Scientist: The target is a GIY-YIG nuclease family protein from Cyanophyceae: MSSGIFAVATIGNYRLYVGESHQLKPRWTKMMTLLAQGTFPSQKIQQAWEESSKDRRFTFHTAKEISDDAKLFNYRQFLKDTESDRELAP

The starting nanobody, numbered sequentially along its chain, is: DVQLVESGGGVVQPGGSLRLSCVASGYTSGLSSMGWYRQAPGKEREKVAHIYGNGGTNYADSAKGRFTISRDESKNTVYLQMNSLRPEDTAAYYCRAVDAARDVKYWGQGTLVTVSS

Structure prediction before any mutation:
Amino acid sequence: MSSGIFAVATIGNYRLYVGESHQLKPRWTKMMTLLAQGTFPSQKIQQAWEESSKDRRFTFHTAKEISDDAKLFNYRQFLKDTESDRELAP
Amino acid sequence: DVQLVESGGGVVQPGGSLRLSCVASGYTSGLSSMGWYRQAPGKEREKVAHIYGNGGTNYADSAKGRFTISRDESKNTVYLQMNSLRPEDTAAYYCRAVDAARDVKYWGQGTLVTVSS
Repeated sequence: MSSGIFAVATIGNYRLYVGESHQLKPRWTKMMTLLAQGTFPSQKIQQAWEESSKDRRFTFHTAKEISDDAKLFNYRQFLKDTESDRELAP
Repeated sequence: DVQLVESGGGVVQPGGSLRLSCVASGYTSGLSSMGWYRQAPGKEREKVAHIYGNGGTNYADSAKGRFTISRDESKNTVYLQMNSLRPEDTAAYYCRAVDAARDVKYWGQGTLVTVSS
């Protein structure tokens, strides 16, 4: 069962879903590699990363709080991460 | 440890074209993006265009439709093709490069573009 706590990165004016707390380190490491290469899938996140170095932080949230944030970048990954919780019935 | 050298500036009539070049040297493999800013006398430096590692581009509203940023296969040289130039485009144009991993930004010394009749 998941921890129920999910990490979001704030980068300037944007919020980016990263993963459940145990996935934070490996996923963030991969995201940082893409940001360093200038190849992050969202150009808005890439640009904000390069322009807003002082406005970067993590926040931690319940699944309910994430579900209500339709403007969260990478929201589809959150849906995938919680898919098993939604597929309890046969 | 990155050096940027701009060229291609000059004097041109309204409606004319110029192509700026910026050559990066040194540790260029760590650069995540390169682009152009400009500064007119008495004004703050403003973004004109940027190109990122995946080839994506970003333009200021004043440049859209008239300016095109590109780079060569080595990714060490970026170009700014400026068409339909106007007197308000008169400025010093500066190349900028970003090393996102080190959180470092590099600037060239600038090349002057003057648009006048």

All structures, and all verdicts on whether binding rises, falls or holds, are computed rather than measured.

Does S33->V + R96->Q in the binder compromise recognition of the target?

Colleague: Yes, predicted recognition is severely compromised. S33 in CDR1 hydrogen-bonds to target E50, which R96 in CDR3 only grazes. The variant has no reliable docked arrangement. Valine lacks the hydroxyl and glutamine removes a positive charge near an acidic residue, so either could be responsible.

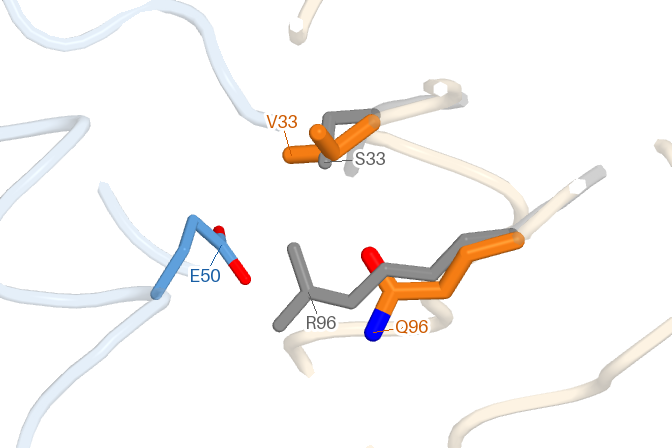
S33->V + R96->Q beside target E50, with old side chains gray, new ones orange and target residues blue. These views use one predicted model apiece and draw its polar contacts as dashes; the text counts only contacts that most of the models share.

Scientist: Before I put Y52->Q + D99->N on the order sheet, does it hurt binding?

Colleague: Yes, predicted binding suffers badly. Y52 in CDR2 lies against Q46, Q47 and E50 on a target helix, while D99 in CDR3 has no steady partner. The variant cannot be placed with confidence. Lost aromatic packing is the likelier cause, though this pair doesn't isolate it.

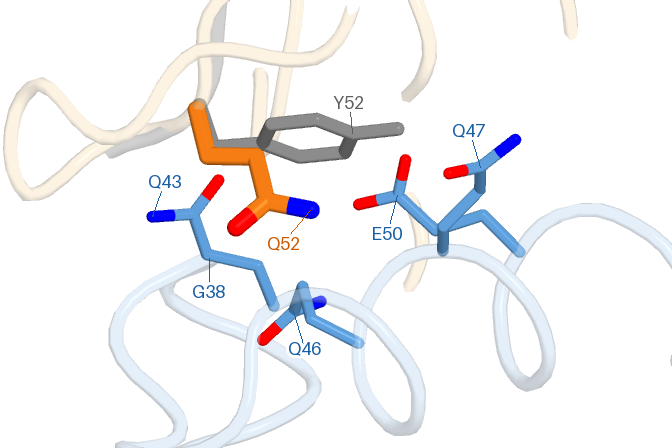
Y52->Q with target G38, Q43, Q46, Q47 and E50.

Scientist: What is your best estimate: does Y52->D strengthen, weaken or preserve binding?

Colleague: It weakens it greatly, by this estimate, leaving no convincing complex. Aspartate is probably too short to cover the helix as tyrosine does, and it brings negative charge toward target E50.

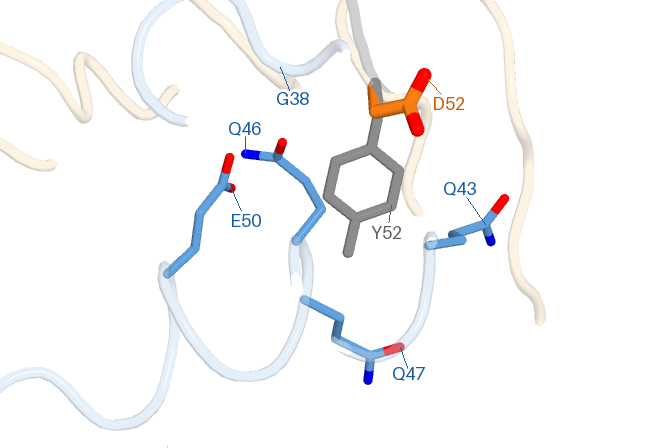
Y52->D laid onto the earlier pose, near target Q46, Q47 and E50.

Scientist: If Y52->K + G56->K were made, would binding suffer?

Colleague: Yes, heavily, in the prediction. The tyrosine packing goes, and binder G56, which just brushes target Q43, gains a long charged side chain. No dependable pose emerges, so adding positive charge to CDR2 this way apparently cannot make up for the ring.

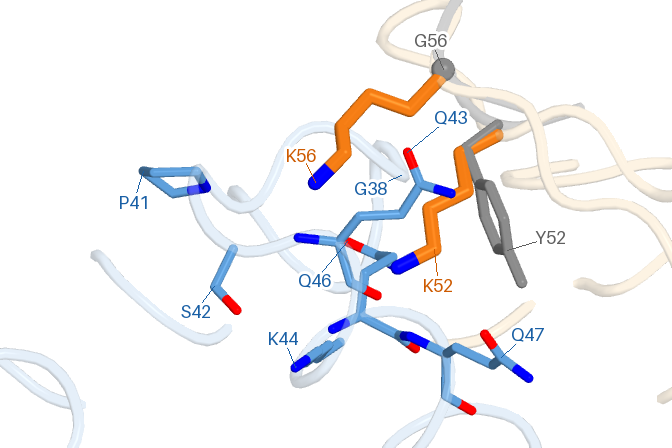
Y52->K + G56->K laid onto the earlier pose, near target Q43, K44, Q46 and Q47.

Scientist: Does the S32->A + A100->V + D103->G variant outperform the template, our best design so far?

Colleague: No, it is predicted to underperform by far, and its placement is uncertain. Binder S32 hydrogen-bonds to target E50, and binder D103 to target S53; neither replacement side chain can do that. Valine also adds bulk where A100 skims target L35, A36, W49 and E50. Any of these might matter.

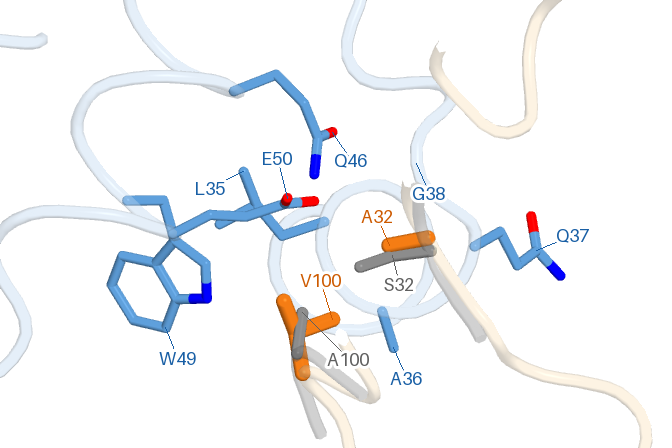
S32->A + A100->V laid onto the earlier pose, near target L35, A36, W49 and E50.

Scientist: Does Y52->I + R96->S + K105->R compromise recognition?

Colleague: Yes, modelled recognition falls sharply, with no clear binding mode. Branched isoleucine may fit the helix less well than flat tyrosine. The variant also removes R96 from the vicinity of target E50 and alters binder K105, which hydrogen-bonds to that glutamate's backbone, so the cause stays open.

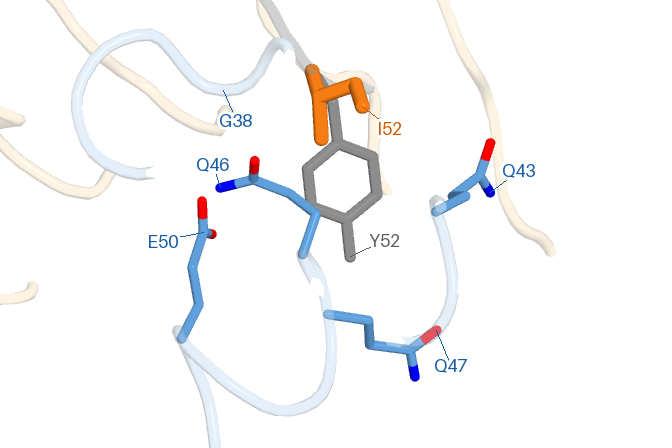
Y52->I laid onto the earlier pose, near target Q46, Q47 and E50.

Scientist: Before I order N58->L + V104->R, tell me: does it hurt binding?

Colleague: No, it is predicted to help. N58 in CDR2 hydrogen-bonds to target Q47, whereas leucine rests against both Q43 and Q47. Glutamine has a hydrocarbon stretch behind its polar tip, so a nonpolar neighbor can suit it. Binder position 104 has no lasting contact before or after, which makes leucine the likelier contributor without proving it. Both substitutions enter the template.

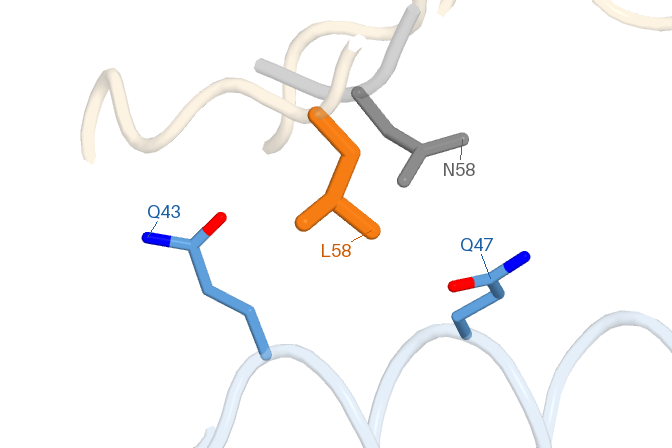
N58->L with target Q43 and Q47.

Scientist: Would you estimate that S32->Y + G56->D strengthens, weakens or preserves binding?

Colleague: It weakens it markedly, by this estimate, and no trustworthy pose remains. Tyrosine keeps a hydroxyl but probably holds it too far out to reproduce serine's bond to target E50. Aspartate adds charge near target Q43 and restricts the loop more than glycine does.

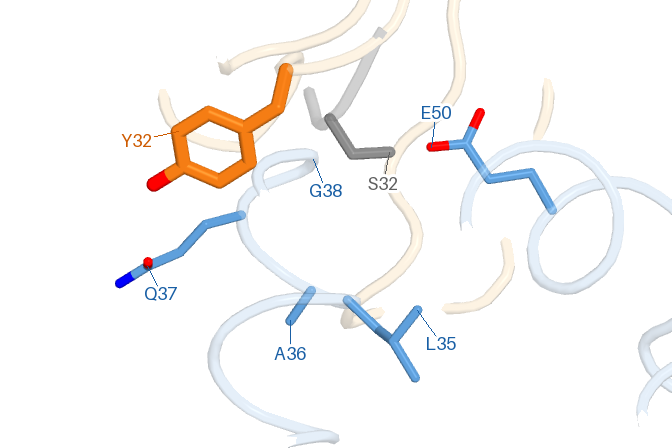
S32->Y laid onto the earlier pose, near target L35 to G38 and E50.

Scientist: If we made S33->E + Y52->N + G56->Q, would binding suffer?

Colleague: Yes, computed binding drops steeply, without a settled complex. Glutamate replaces a hydrogen-bond donor to target E50 with a like charge, which plausibly repels it. The tyrosine's helix contacts and the glycine beside target Q43 go too, so no single substitution takes the blame.

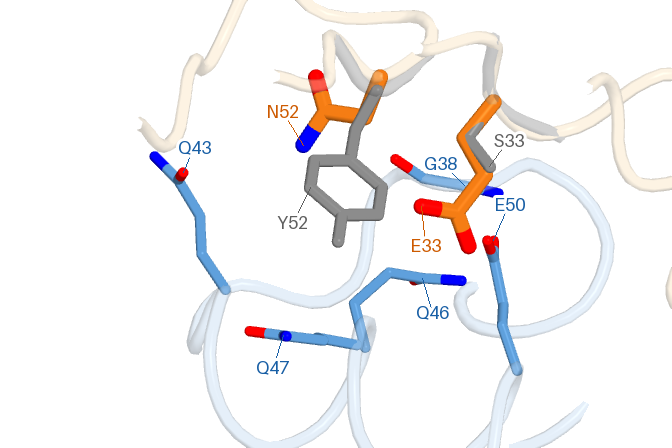
S33->E + Y52->N laid onto the earlier pose, near target Q46, Q47 and E50.

Scientist: Does Y52->Q alone outperform the template?

Colleague: No, it is predicted to do far worse and fails to dock convincingly. Here the substitution is isolated: in this template, glutamine apparently cannot replace the ring's packing against target Q46, Q47 and E50.

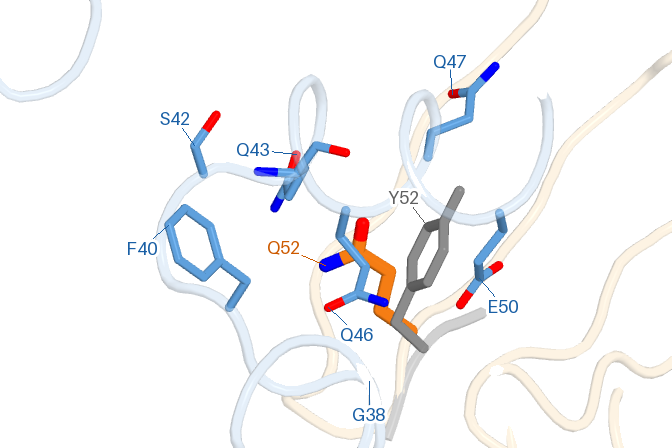
Y52->Q with target G38, F40, Q43, Q46, Q47 and E50.

Scientist: Does S33->A + Y52->S + N54->L compromise recognition?

Colleague: Yes, severely, according to the prediction, which finds no firm pose. Alanine cannot hydrogen-bond to target E50, serine covers much less surface than tyrosine, and leucine replaces the polar asparagine lying against target T39. Their effects can't be separated.

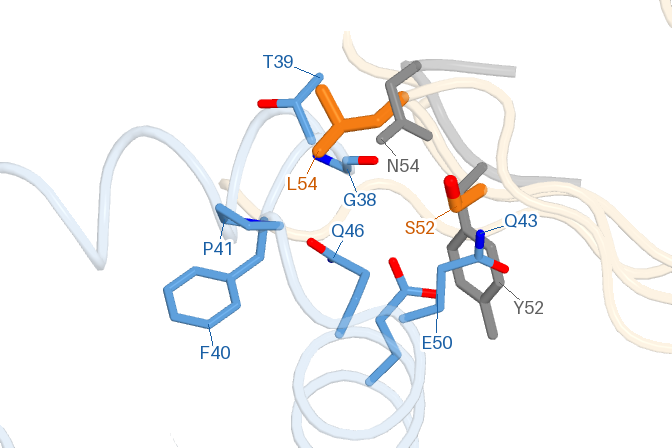
Y52->S + N54->L laid onto the earlier pose, near target G38, T39, Q46 and E50.

Scientist: Before G53->L + V98->R goes on the order sheet, does it hurt binding?

Colleague: Yes, expected binding suffers greatly. Binder G53 makes a backbone-to-backbone hydrogen bond with target G38, and V98 in CDR3 sits against target E50. Arginine might seem a natural partner for that glutamate, but the variant has no credible placement. It may crowd the site, or leucine may disturb CDR2.

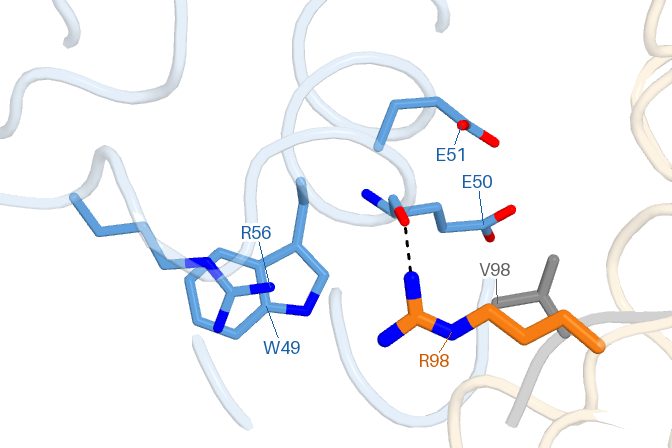
V98->R with target W49, E50, E51 and R56.

Scientist: What is your estimate for G53->R + G56->S + D103->N: stronger, weaker or preserved binding?

Colleague: Weaker, by this estimate. Binder R53 keeps the backbone bond to target G38, adds a hydrogen bond to the backbone of Q37, and lies along Q37 to T39. Binder S56 hydrogen-bonds to target Q43. Elsewhere, binder Y37 gains a bond to target E51, and binder A100 settles against target A36. However, N103 loses aspartate's bond to target S53. That loss may count, but with so much gained, the contacts don't really explain the decline.

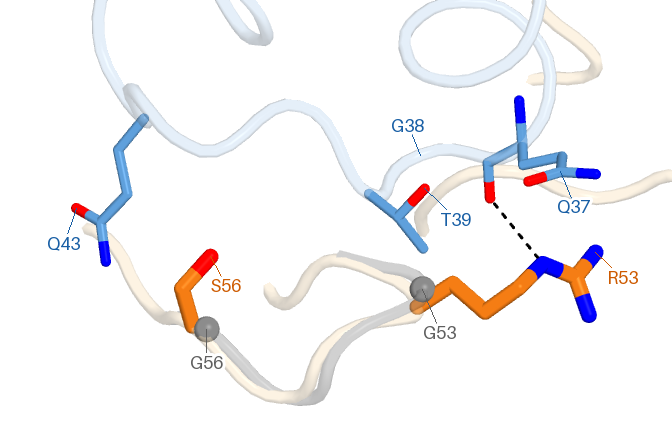
G53->R + G56->S with target Q37, G38, T39 and Q43.

Scientist: If G53->D + L58->V were made, would binding suffer?

Colleague: Yes, the predicted loss is large and the pose unresolved. Valine may be too short to span target Q43 and Q47 as leucine does. Aspartate may also sit poorly by the backbone carbonyls around target G38, where the glycine bonds.

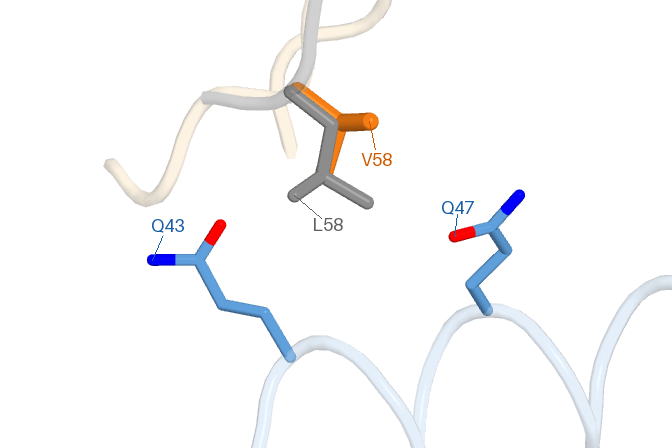
L58->V laid onto the earlier pose, near target Q43 and Q47.

Scientist: Does the T28->I + Y52->Q + G53->R variant outperform the template?

Colleague: Yes, it is predicted to outperform, and it becomes the template. Where tyrosine leans on target Q46, Q47 and E50, glutamine hydrogen-bonds to the backbone of target G38 and F40 and nestles against G38, Q43 and Q46. Arginine retains the backbone bond to target G38, packs there, and bonds to the backbone of Q37. In the binder framework, Y37 gains a hydrogen bond to target E51, and K47 packs against target Q47 and E51. Binder position 28 has no stable contact either way.

Scientist: Why would glutamine work here when it fares so poorly alone?

Colleague: My inference is that Q52 and R53 cooperate, gripping the target loop well enough to replace the ring's packing. Each has appeared without the other in a poorer variant. Still, an indirect contribution from I28 can't be excluded.

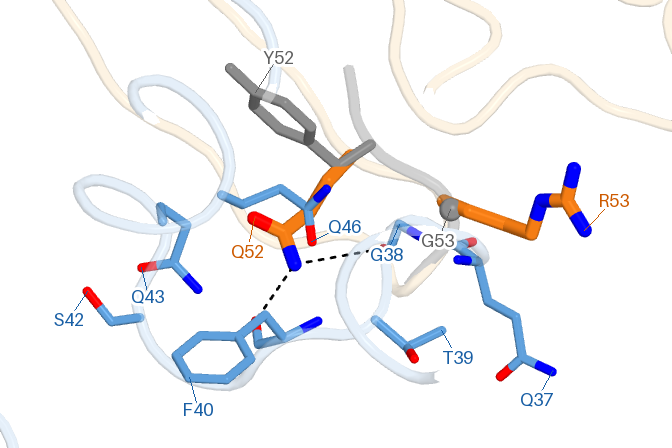
Y52->Q + G53->R with target Q37, G38, F40, Q43 and Q46.

Scientist: Does N54->Q + R96->H + A101->V compromise recognition?

Colleague: Yes, computed recognition is much poorer, with no well-defined complex. In this template, binder N54 bonds to the backbone of target G38 and T39, and R96 forms a salt bridge with target E51. Glutamine may overreach, while histidine is shorter than arginine and mostly neutral. Binder A101 only grazes target A36, though added bulk there could also matter.

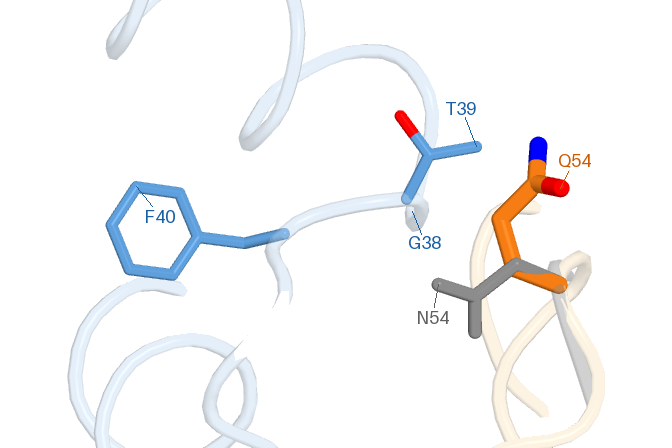
N54->Q laid onto the earlier pose, near target G38, T39 and F40.

Scientist: Before I order N54->T + T57->N + R96->N, does it hurt binding?

Colleague: Yes, predicted binding suffers badly and the docking is unreliable. Asparagine cannot keep the salt bridge to target E51, and branched threonine may spoil the fit against target G38 and T39. Binder T57 hardly reaches target Q43. Positions 54 and 96 again change together, so their separate importance is unknown.

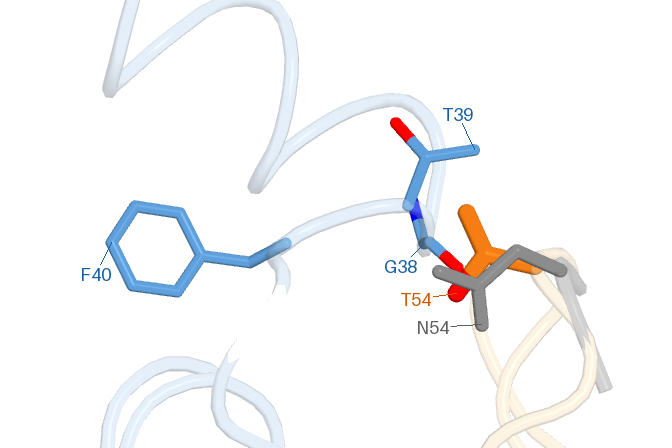
N54->T laid onto the earlier pose, near target G38, T39 and F40.

Scientist: By your best estimate, does D99->N strengthen, weaken or preserve binding?

Colleague: It strengthens it, by this estimate, and is carried forward. Neither side chain holds a steady target contact, and binder K105 even loses its bond to the backbone of target E50, so the contacts don't explain the gain. Removing negative charge from CDR3 might ease its approach to this acidic patch.

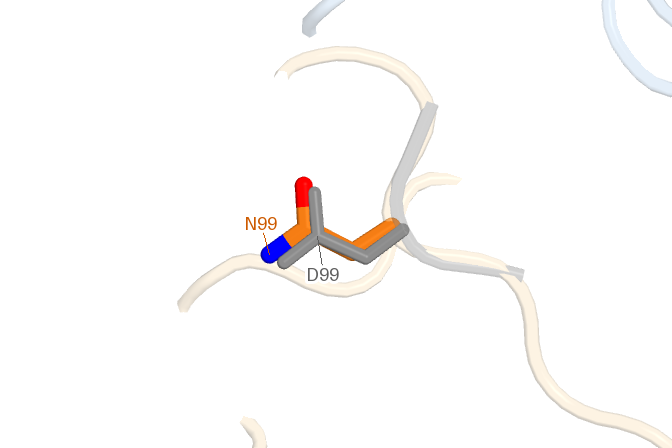
D99->N, with no target residue close enough to be drawn.

Scientist: Which design comes out best overall?

Colleague: The one carrying T28->I + Y52->Q + G53->R + N58->L + D99->N + V104->R. Its predicted binding is far better than that of the starting design, with moderate confidence in the modelled interface. Its sequence is: DVQLVESGGGVVQPGGSLRLSCVASGYISGLSSMGWYRQAPGKEREKVAHIQRNGGTLYADSAKGRFTISRDESKNTVYLQMNSLRPEDTAAYYCRAVNAARDRKYWGQGTLVTVSS

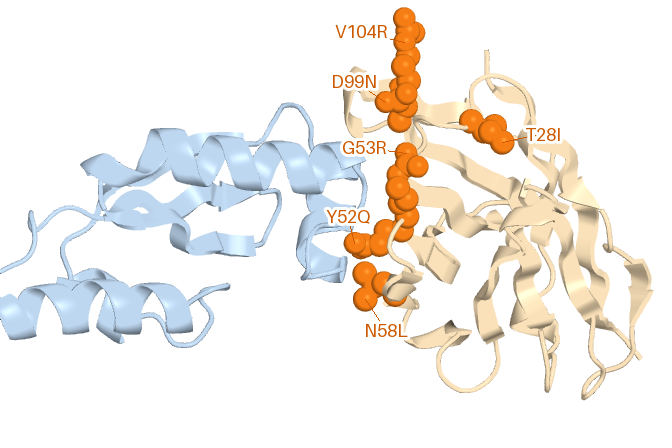
The final complex, with the target pale blue, the binder pale orange and side chains that differ from the start as orange spheres.

Scientist: So what does this target want from a binder?

Colleague: The predictions favor hydrogen-bond donors and well-placed positive charge around its acidic pair, E50 and E51. Binder S32, S33 and H50 bond to E50, with compact V98 packed alongside, while binder Y37 and R96 engage E51. On the same helix, target Q43, K44 and Q47 suit a nonpolar side chain with leucine's reach at binder position 58.

The target backbone from Q37 to F40 favors polar partners, supplied together by binder Q52, R53 and N54. Without that combination, tyrosine is the best residue tried at 52. In CDR3, small A100 rests on target A36 and D103 bonds to target S53, while neutral asparagine is preferred to aspartate at 99.

The predictions disfavor aspartate at 52, or glutamine introduced there alone. They also disfavor variants that replace the serines at 32 and 33, alter N54, R96 or D103, enlarge V98 or shorten L58, although those warnings all rest on combined substitutions.